The binder, a nanobody, covered a patch on an archaeal thioredoxin-dependent peroxiredoxin where a helical stretch near the N-terminus lies beside a strand, a loop and another short helix. The patch mixed hydrophobic side chains with acidic, basic and hydroxyl groups. All structures and outcomes here were computed rather than measured, with each effect inferred by comparing predicted interfaces.

Target sequence: MLKEGDNVSFIDEIFPNLKGKWIILYFYPKDFTSGCTREAISFRDKYEKFKEMGVEIIGVSVDDAETHKKFKEKLNLPFNLYSDKSRTLVKKFGVENMGKARRSTFLINPERNIVSVWGRVNIDIHADEIIEKLKEVKKWE

Starting nanobody: EVQLVESGGGVVQPGGSLRLSCVASRIGYSIPVAAWYRQTPGNQRDWLATIIEGGTTFYADSVKGRFTVSRDNAKNTVYLQMNSLRPEDTALYYCRDVLNGYWGQGTLVTVSS

Residues are numbered sequentially along each chain, not by an antibody scheme, and every substitution was in the binder. At the start, binder V33 in CDR1 and I52 in CDR2 lay against target I14 and Y82. Binder Y37, R96 and V98 gathered around target E13, while binder W47 and F58 covered target P16. Binder E53 reached the target loop around S86, and binder L99 in CDR3 sat between the target's helices. This design was the first running best.

## Mutant 1: G54A+L99I

G54A+L99I, compared with the running best, produced much looser predicted binding. G54, in CDR2, had only grazed target A65. L99 had nestled among target F10, I14, T88 and K92, with a backbone hydrogen bond to K92. Alanine restricts the backbone more than glycine does, and isoleucine moves leucine's branch closer to the main chain. The mutant could not be placed reliably on the target, so neither substitution could be singled out, and both were dropped.

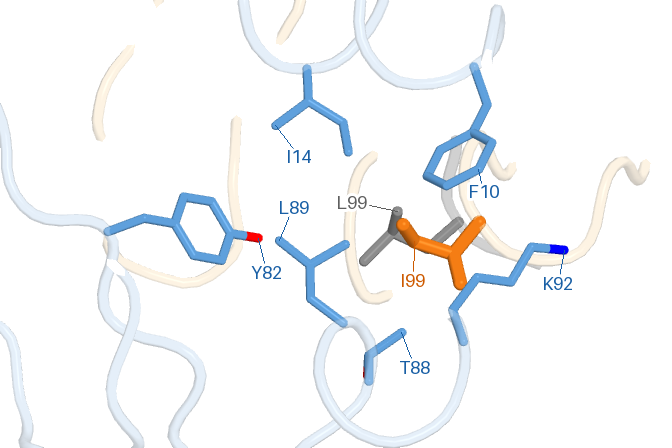
L99I beside target F10, I14, T88 and K92, with the old side chain in gray, the new one in orange and target residues in blue. Throughout, dashed lines are the polar contacts of just the one model drawn; the description keeps to bonds found in a majority of the models.

## Mutant 2: E53P+G54L+F58W

With E53P+G54L+F58W, the binder was predicted to hold the target far less tightly. E53 had hydrogen-bonded to target Y82 and to both the side chain and backbone of S86, despite the like charge of target D84 nearby. F58 had rested on target P16 and N17. No dependable model of the complex emerged. Proline cannot make glutamate's side-chain bonds, and proline followed by leucine may have distorted CDR2, though the larger ring at 58 could also have contributed. The running best stood.

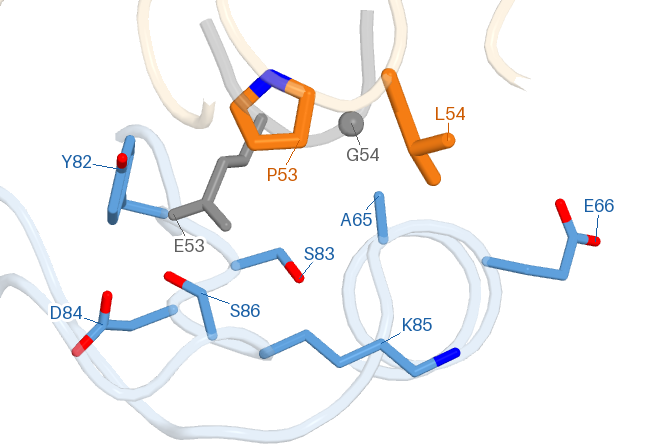
E53P and G54L near target A65, Y82, D84 and S86.

## Mutant 3: I52W+F58L+V98I

I52W+F58L+V98I was a predicted setback. Before the change, I52 had touched target I14 and Y82, F58 had covered target P16 and N17, and V98 in CDR3 had leaned on target E13. All three positions stayed hydrophobic but changed size, which suggested that shape mattered as well as greasiness. The mutant's placement was too uncertain to show which change fitted poorly, and none was kept.

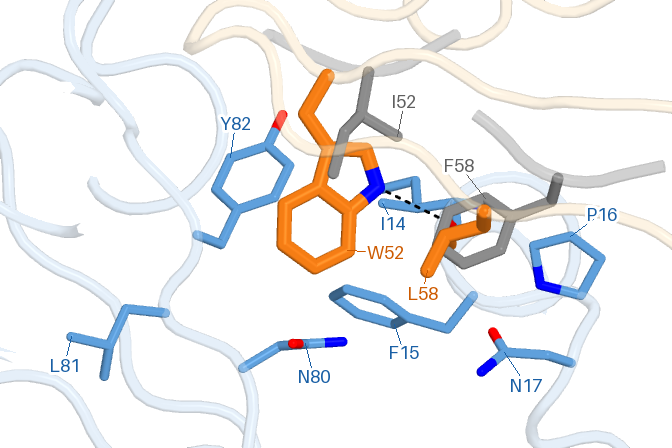
I52W and F58L alongside target I14, P16, N17 and Y82.

## Mutant 4: E53Q+G54A+V98S

For E53Q+G54A+V98S, the computed call was much worse. Glutamine would have removed the repulsion between binder E53 and target D84 while remaining able to hydrogen-bond, and serine offered less nonpolar surface than V98 had presented to target E13. No reliable binding arrangement was found to check either idea. Like mutant 1, this one put alanine in place of the glycine near target A65, making position 54 a suspect. It was set aside.

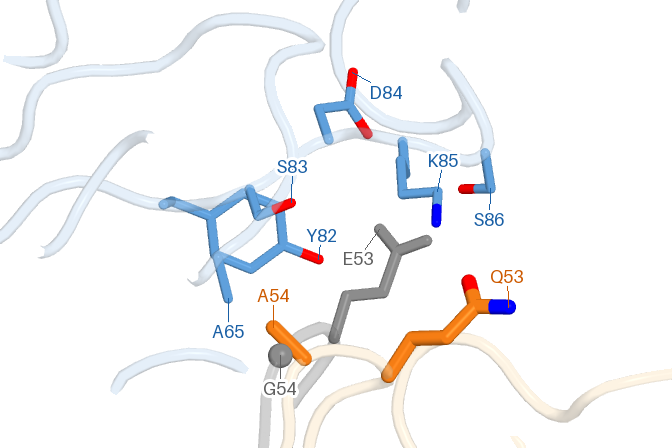
E53Q and G54A near target A65, Y82, D84 and S86, with the mutant laid onto the earlier design's pose.

## Mutant 5: I52H+F58H+L99I

I52H+F58H+L99I likely made the nanobody a much tighter binder than the running best, according to the prediction. H52 kept the contacts with target I14 and Y82, added F15, and formed a hydrogen bond to the backbone of I14. H58 still lay over target P16 and N17 and now hydrogen-bonded to N17. I99 retained target I14, T88 and the backbone bond to K92, but no longer rested against F10 or K92.

Histidine offers both a flat ring and polar nitrogens, which plausibly suited a surface where hydrophobic groups adjoin exposed hydrogen-bonding partners. The credit could not be divided among the three substitutions, although L99I was evidently tolerable here, casting more suspicion on G54A in mutant 1. This became the running best.

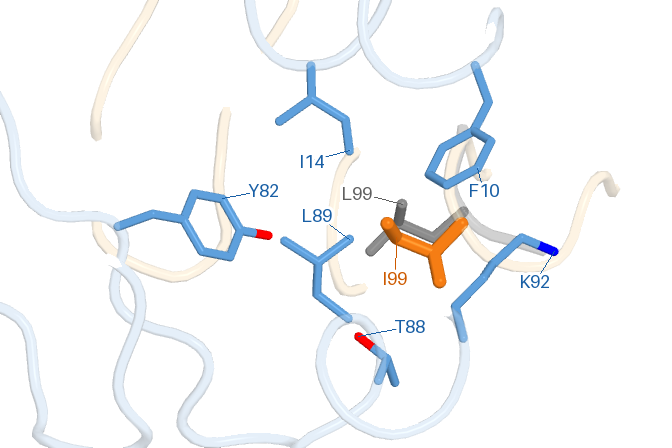
L99I among target F10, I14, T88 and K92.

## Mutant 6: T50F

T50F gave far looser predicted binding than the running best. T50, in CDR2, had made a hydrogen bond to the backbone of target E13. Phenylalanine has no hydroxyl and is much bulkier, and the mutant had no trustworthy placement on the target. Loss of the bond was a reasonable explanation, perhaps compounded by crowding. Threonine stayed.

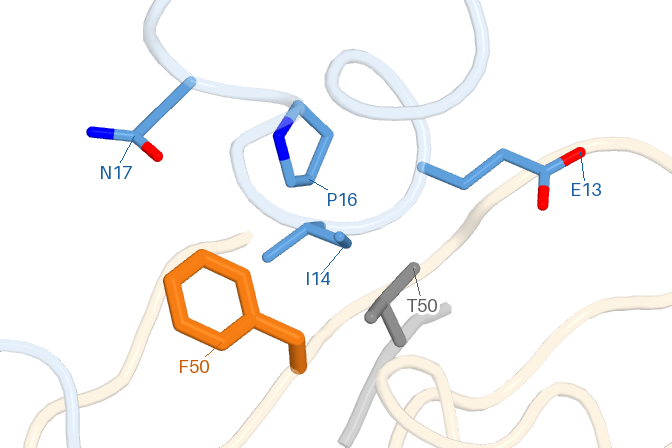
T50F near target E13, I14, P16 and N17.

## Mutant 7: E53L+G54D

With E53L+G54D, the binder appeared in the prediction to grip the target much less tightly. E53 had lain against target S86 and hydrogen-bonded to its side chain and backbone, whereas L53 merely brushed target A65. D54 sat more firmly against A65 than glycine had. Elsewhere, binder P32 lost target T88, and binder T50 lost its bond to the backbone of target E13. Removing the like charge beside target D84 apparently did not make up for these losses, and the pair was discarded.

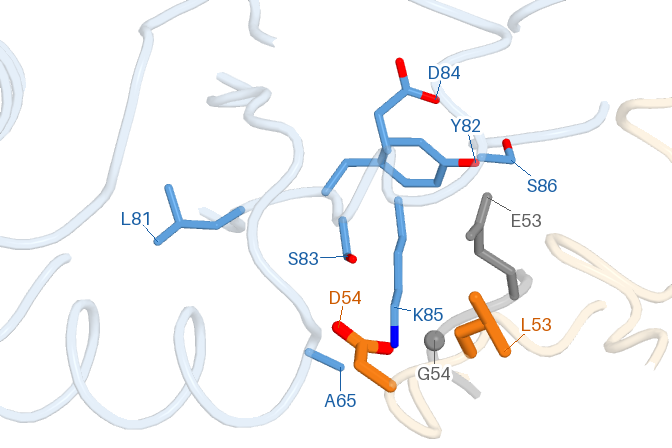
E53L and G54D beside target A65, D84 and S86.

## Mutant 8: T50V+E53D+G54I

T50V+E53D+G54I amounted to a large predicted setback. Valine has roughly threonine's shape but lacks the hydroxyl for bonding to the backbone of target E13. Aspartate kept the charge of E53 with a shorter reach toward target S86, and isoleucine put a branched side chain where glycine had skimmed target A65. Any of these could have hurt, and the modelled complex was too uncertain to separate them. None was carried forward.

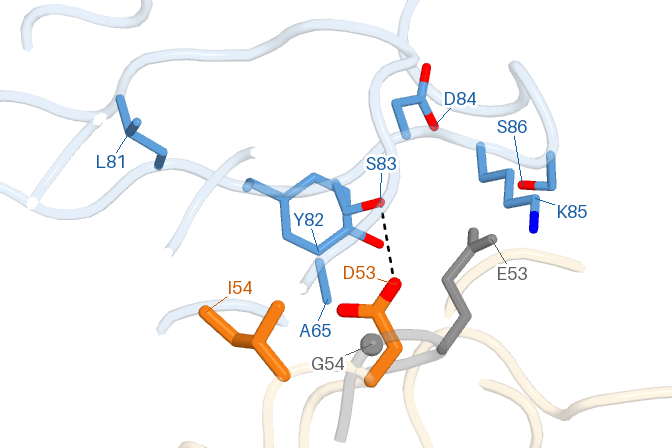
E53D and G54I near target A65, D84 and S86.

## Mutant 9: V33I+H52K+G54D

The predicted call on V33I+H52K+G54D was far worse. I33 kept target I14 but lost Y82. K52 touched only target Y82, giving up histidine's contacts with I14 and F15 and its backbone hydrogen bond. D54 found no steady partner. Binder Y37 gained a contact with target E13, but binder E53 lost its bond to the S86 backbone, and binder H58 and I99 no longer rested on target N17 and I14, respectively. Such scattered losses suggested that the whole binder had shifted. The running best was unchanged.

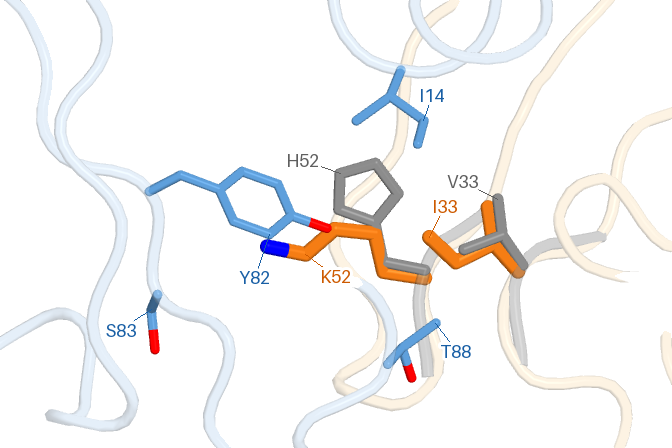
H52K and V33I near target I14 and Y82, with the old binder laid onto the new pose.

## Mutant 10: T56E+G101S

T56E+G101S was expected to make the nanobody a tighter binder than the running best. Neither T56 in CDR2 nor G101 in CDR3 had made steady contact with the target. Afterward, E56 just reached target N80, and S101 still had no stable partner. The contacts did not explain the gain or assign it to either substitution. Both were carried into the new running best.

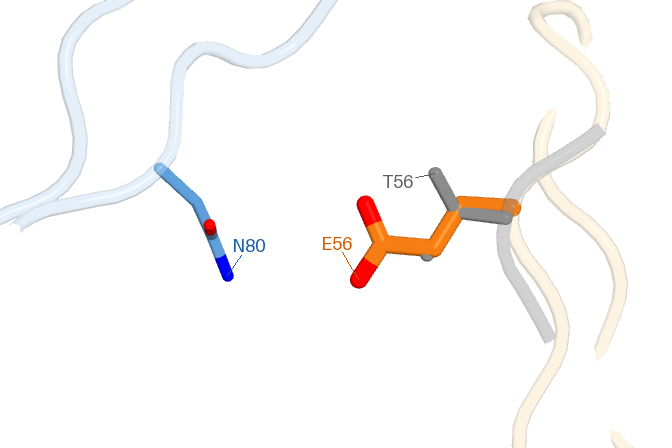
T56E next to target N80.

## Mutant 11: P32A

P32A, set against the running best, produced tighter predicted binding. Proline and alanine at this CDR1 position both lay against target T88. Binder E53 lost a hydrogen bond to the backbone of target K85, and binder I99 lost its backbone bond to target K92, so the contacts did not account for the improvement. Removing the proline ring may have let CDR1 settle more comfortably. This mutant became the running best.

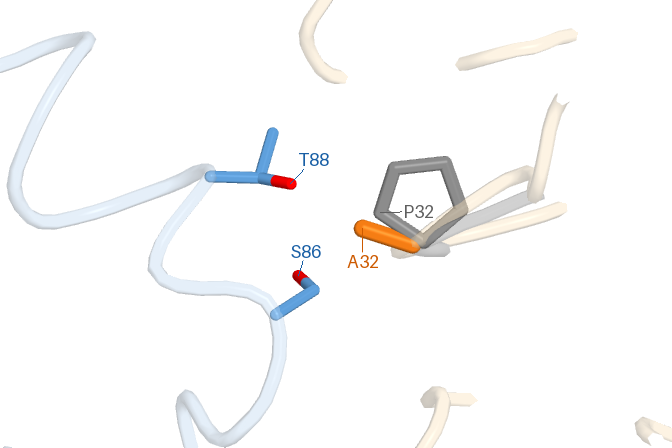
P32A beside target S86 and T88.

## Mutant 12: H52T

With H52T, the binder appeared to bind less tightly in the computed comparison. Threonine kept only target Y82, losing I14, F15 and the hydrogen bond to the I14 backbone. Binder E53 regained its bond to the backbone of target K85, which did not compensate. This single substitution supported a role for the histidine itself, which seemed able to span the site and bond to the backbone as isoleucine, lysine and threonine had not. H52 was retained.

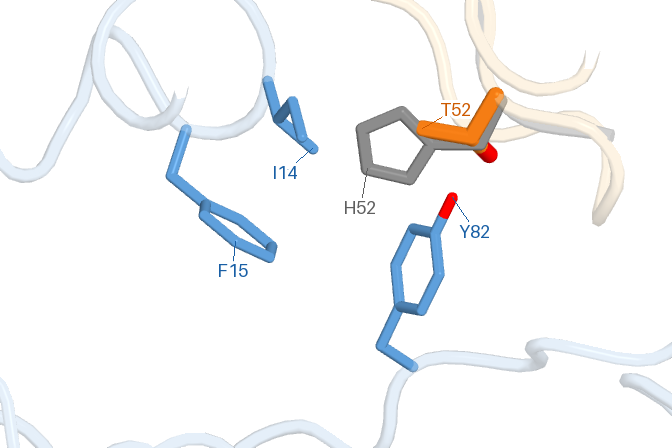
H52T facing target I14, F15 and Y82.

## Mutant 13: T50M

In summary, T50M was a large computed setback. Methionine reached target I14 and P16 but gave up the hydrogen bond to the backbone of target E13. Binder R96 also stopped lying against E13, while binder E53 picked up the bond to the target K85 backbone. As with phenylalanine and valine, the hydroxyl was gone, and the added hydrophobic contact seemed a poor exchange for it. The substitution was not kept.

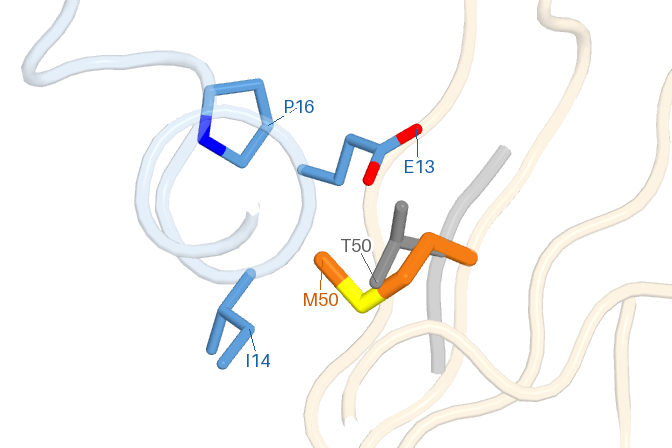
T50M against target E13, I14 and P16.

## Mutant 14: V33Q

For V33Q, the call from the prediction was much worse. V33 had fitted against target I14 and Y82, and the glutamine mutant could not be positioned with confidence. A longer, polar side chain was probably ill suited to this hydrophobic spot. The loss of Y82 contact by I33 in mutant 9 also hinted that valine's compact size was useful. Valine remained.

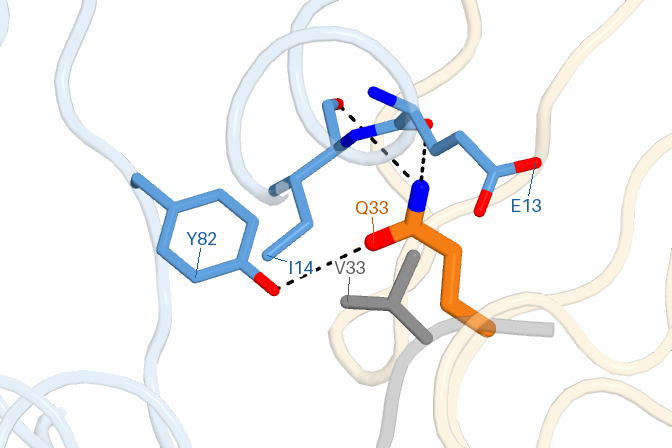
V33Q near target E13, I14 and Y82.

## Mutant 15: T50I+I99T

T50I+I99T likely left the nanobody a far looser binder than the running best, as modelled. Like methionine, I50 touched target I14 and P16 in place of bonding to the E13 backbone. I99 had by then been in contact with target I14, T88, L89 and K92, but the smaller, more polar T99 kept only T88. Binder E56 gained a hydrogen bond to target N80, while binder A32 lost target T88, V33 lost target I14, and Y37 lost its bond to target E13. Both substitutions plausibly contributed, and neither was adopted.

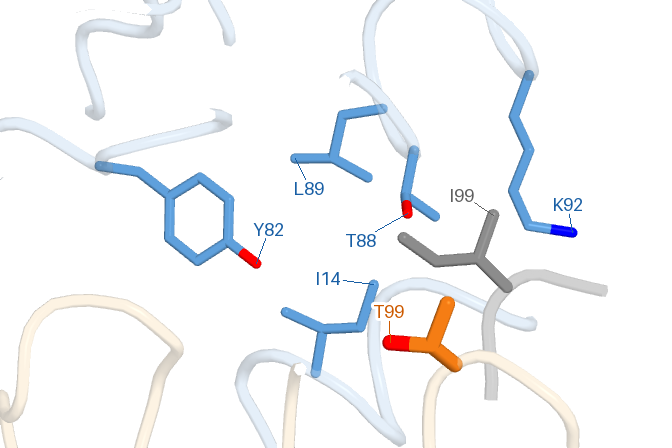
I99T among target I14, T88, L89 and K92.

## The overall best design

The best design was mutant 11, which differed from the start by P32A+I52H+T56E+F58H+L99I+G101S. It was predicted to bind far better than the starting nanobody, and its interface was modelled with confidence.

Final nanobody: EVQLVESGGGVVQPGGSLRLSCVASRIGYSIAVAAWYRQTPGNQRDWLATIHEGGETHYADSVKGRFTVSRDNAKNTVYLQMNSLRPEDTALYYCRDVINSYWGQGTLVTVSS

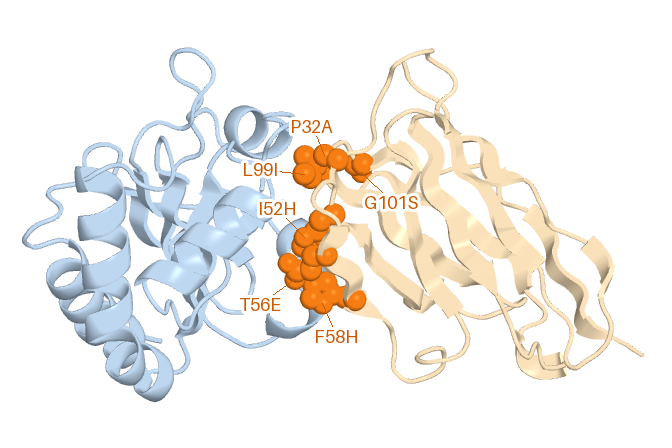
The whole final complex, with the target in pale blue, the binder in pale orange and the side chains that differ from the start as orange spheres.

## What this target wanted

The predictions favored a binder that covered target I14 and Y82 while meeting the neighboring backbone with hydrogen bonds. That meant a compact hydrophobic residue at binder position 33, histidine at 52 to bond to the backbone of target I14, and threonine at 50 to bond to the backbone of target E13. Binder Y37 and R96 held E13 through a hydrogen bond and a salt bridge, though neither was varied, and binder V98 lay against target F10 and E13.

Around this core, the favored design had binder W47 and H58 over target P16, a branched hydrophobic residue at 99 against target I14, T88, L89 and K92, and glutamate at 53 bonding to target S86. Alanine was preferred to proline at 32. Binder E56 and S101 helped as a pair, for unclear reasons.

The predictions argued against hydrophobic replacements for binder T50, glutamine at 33, and giving up the histidine at 52. Every mutant that altered binder E53 or G54 also fared far worse. Those positions were never changed alone, so keeping glutamate and glycine there was the cautious reading.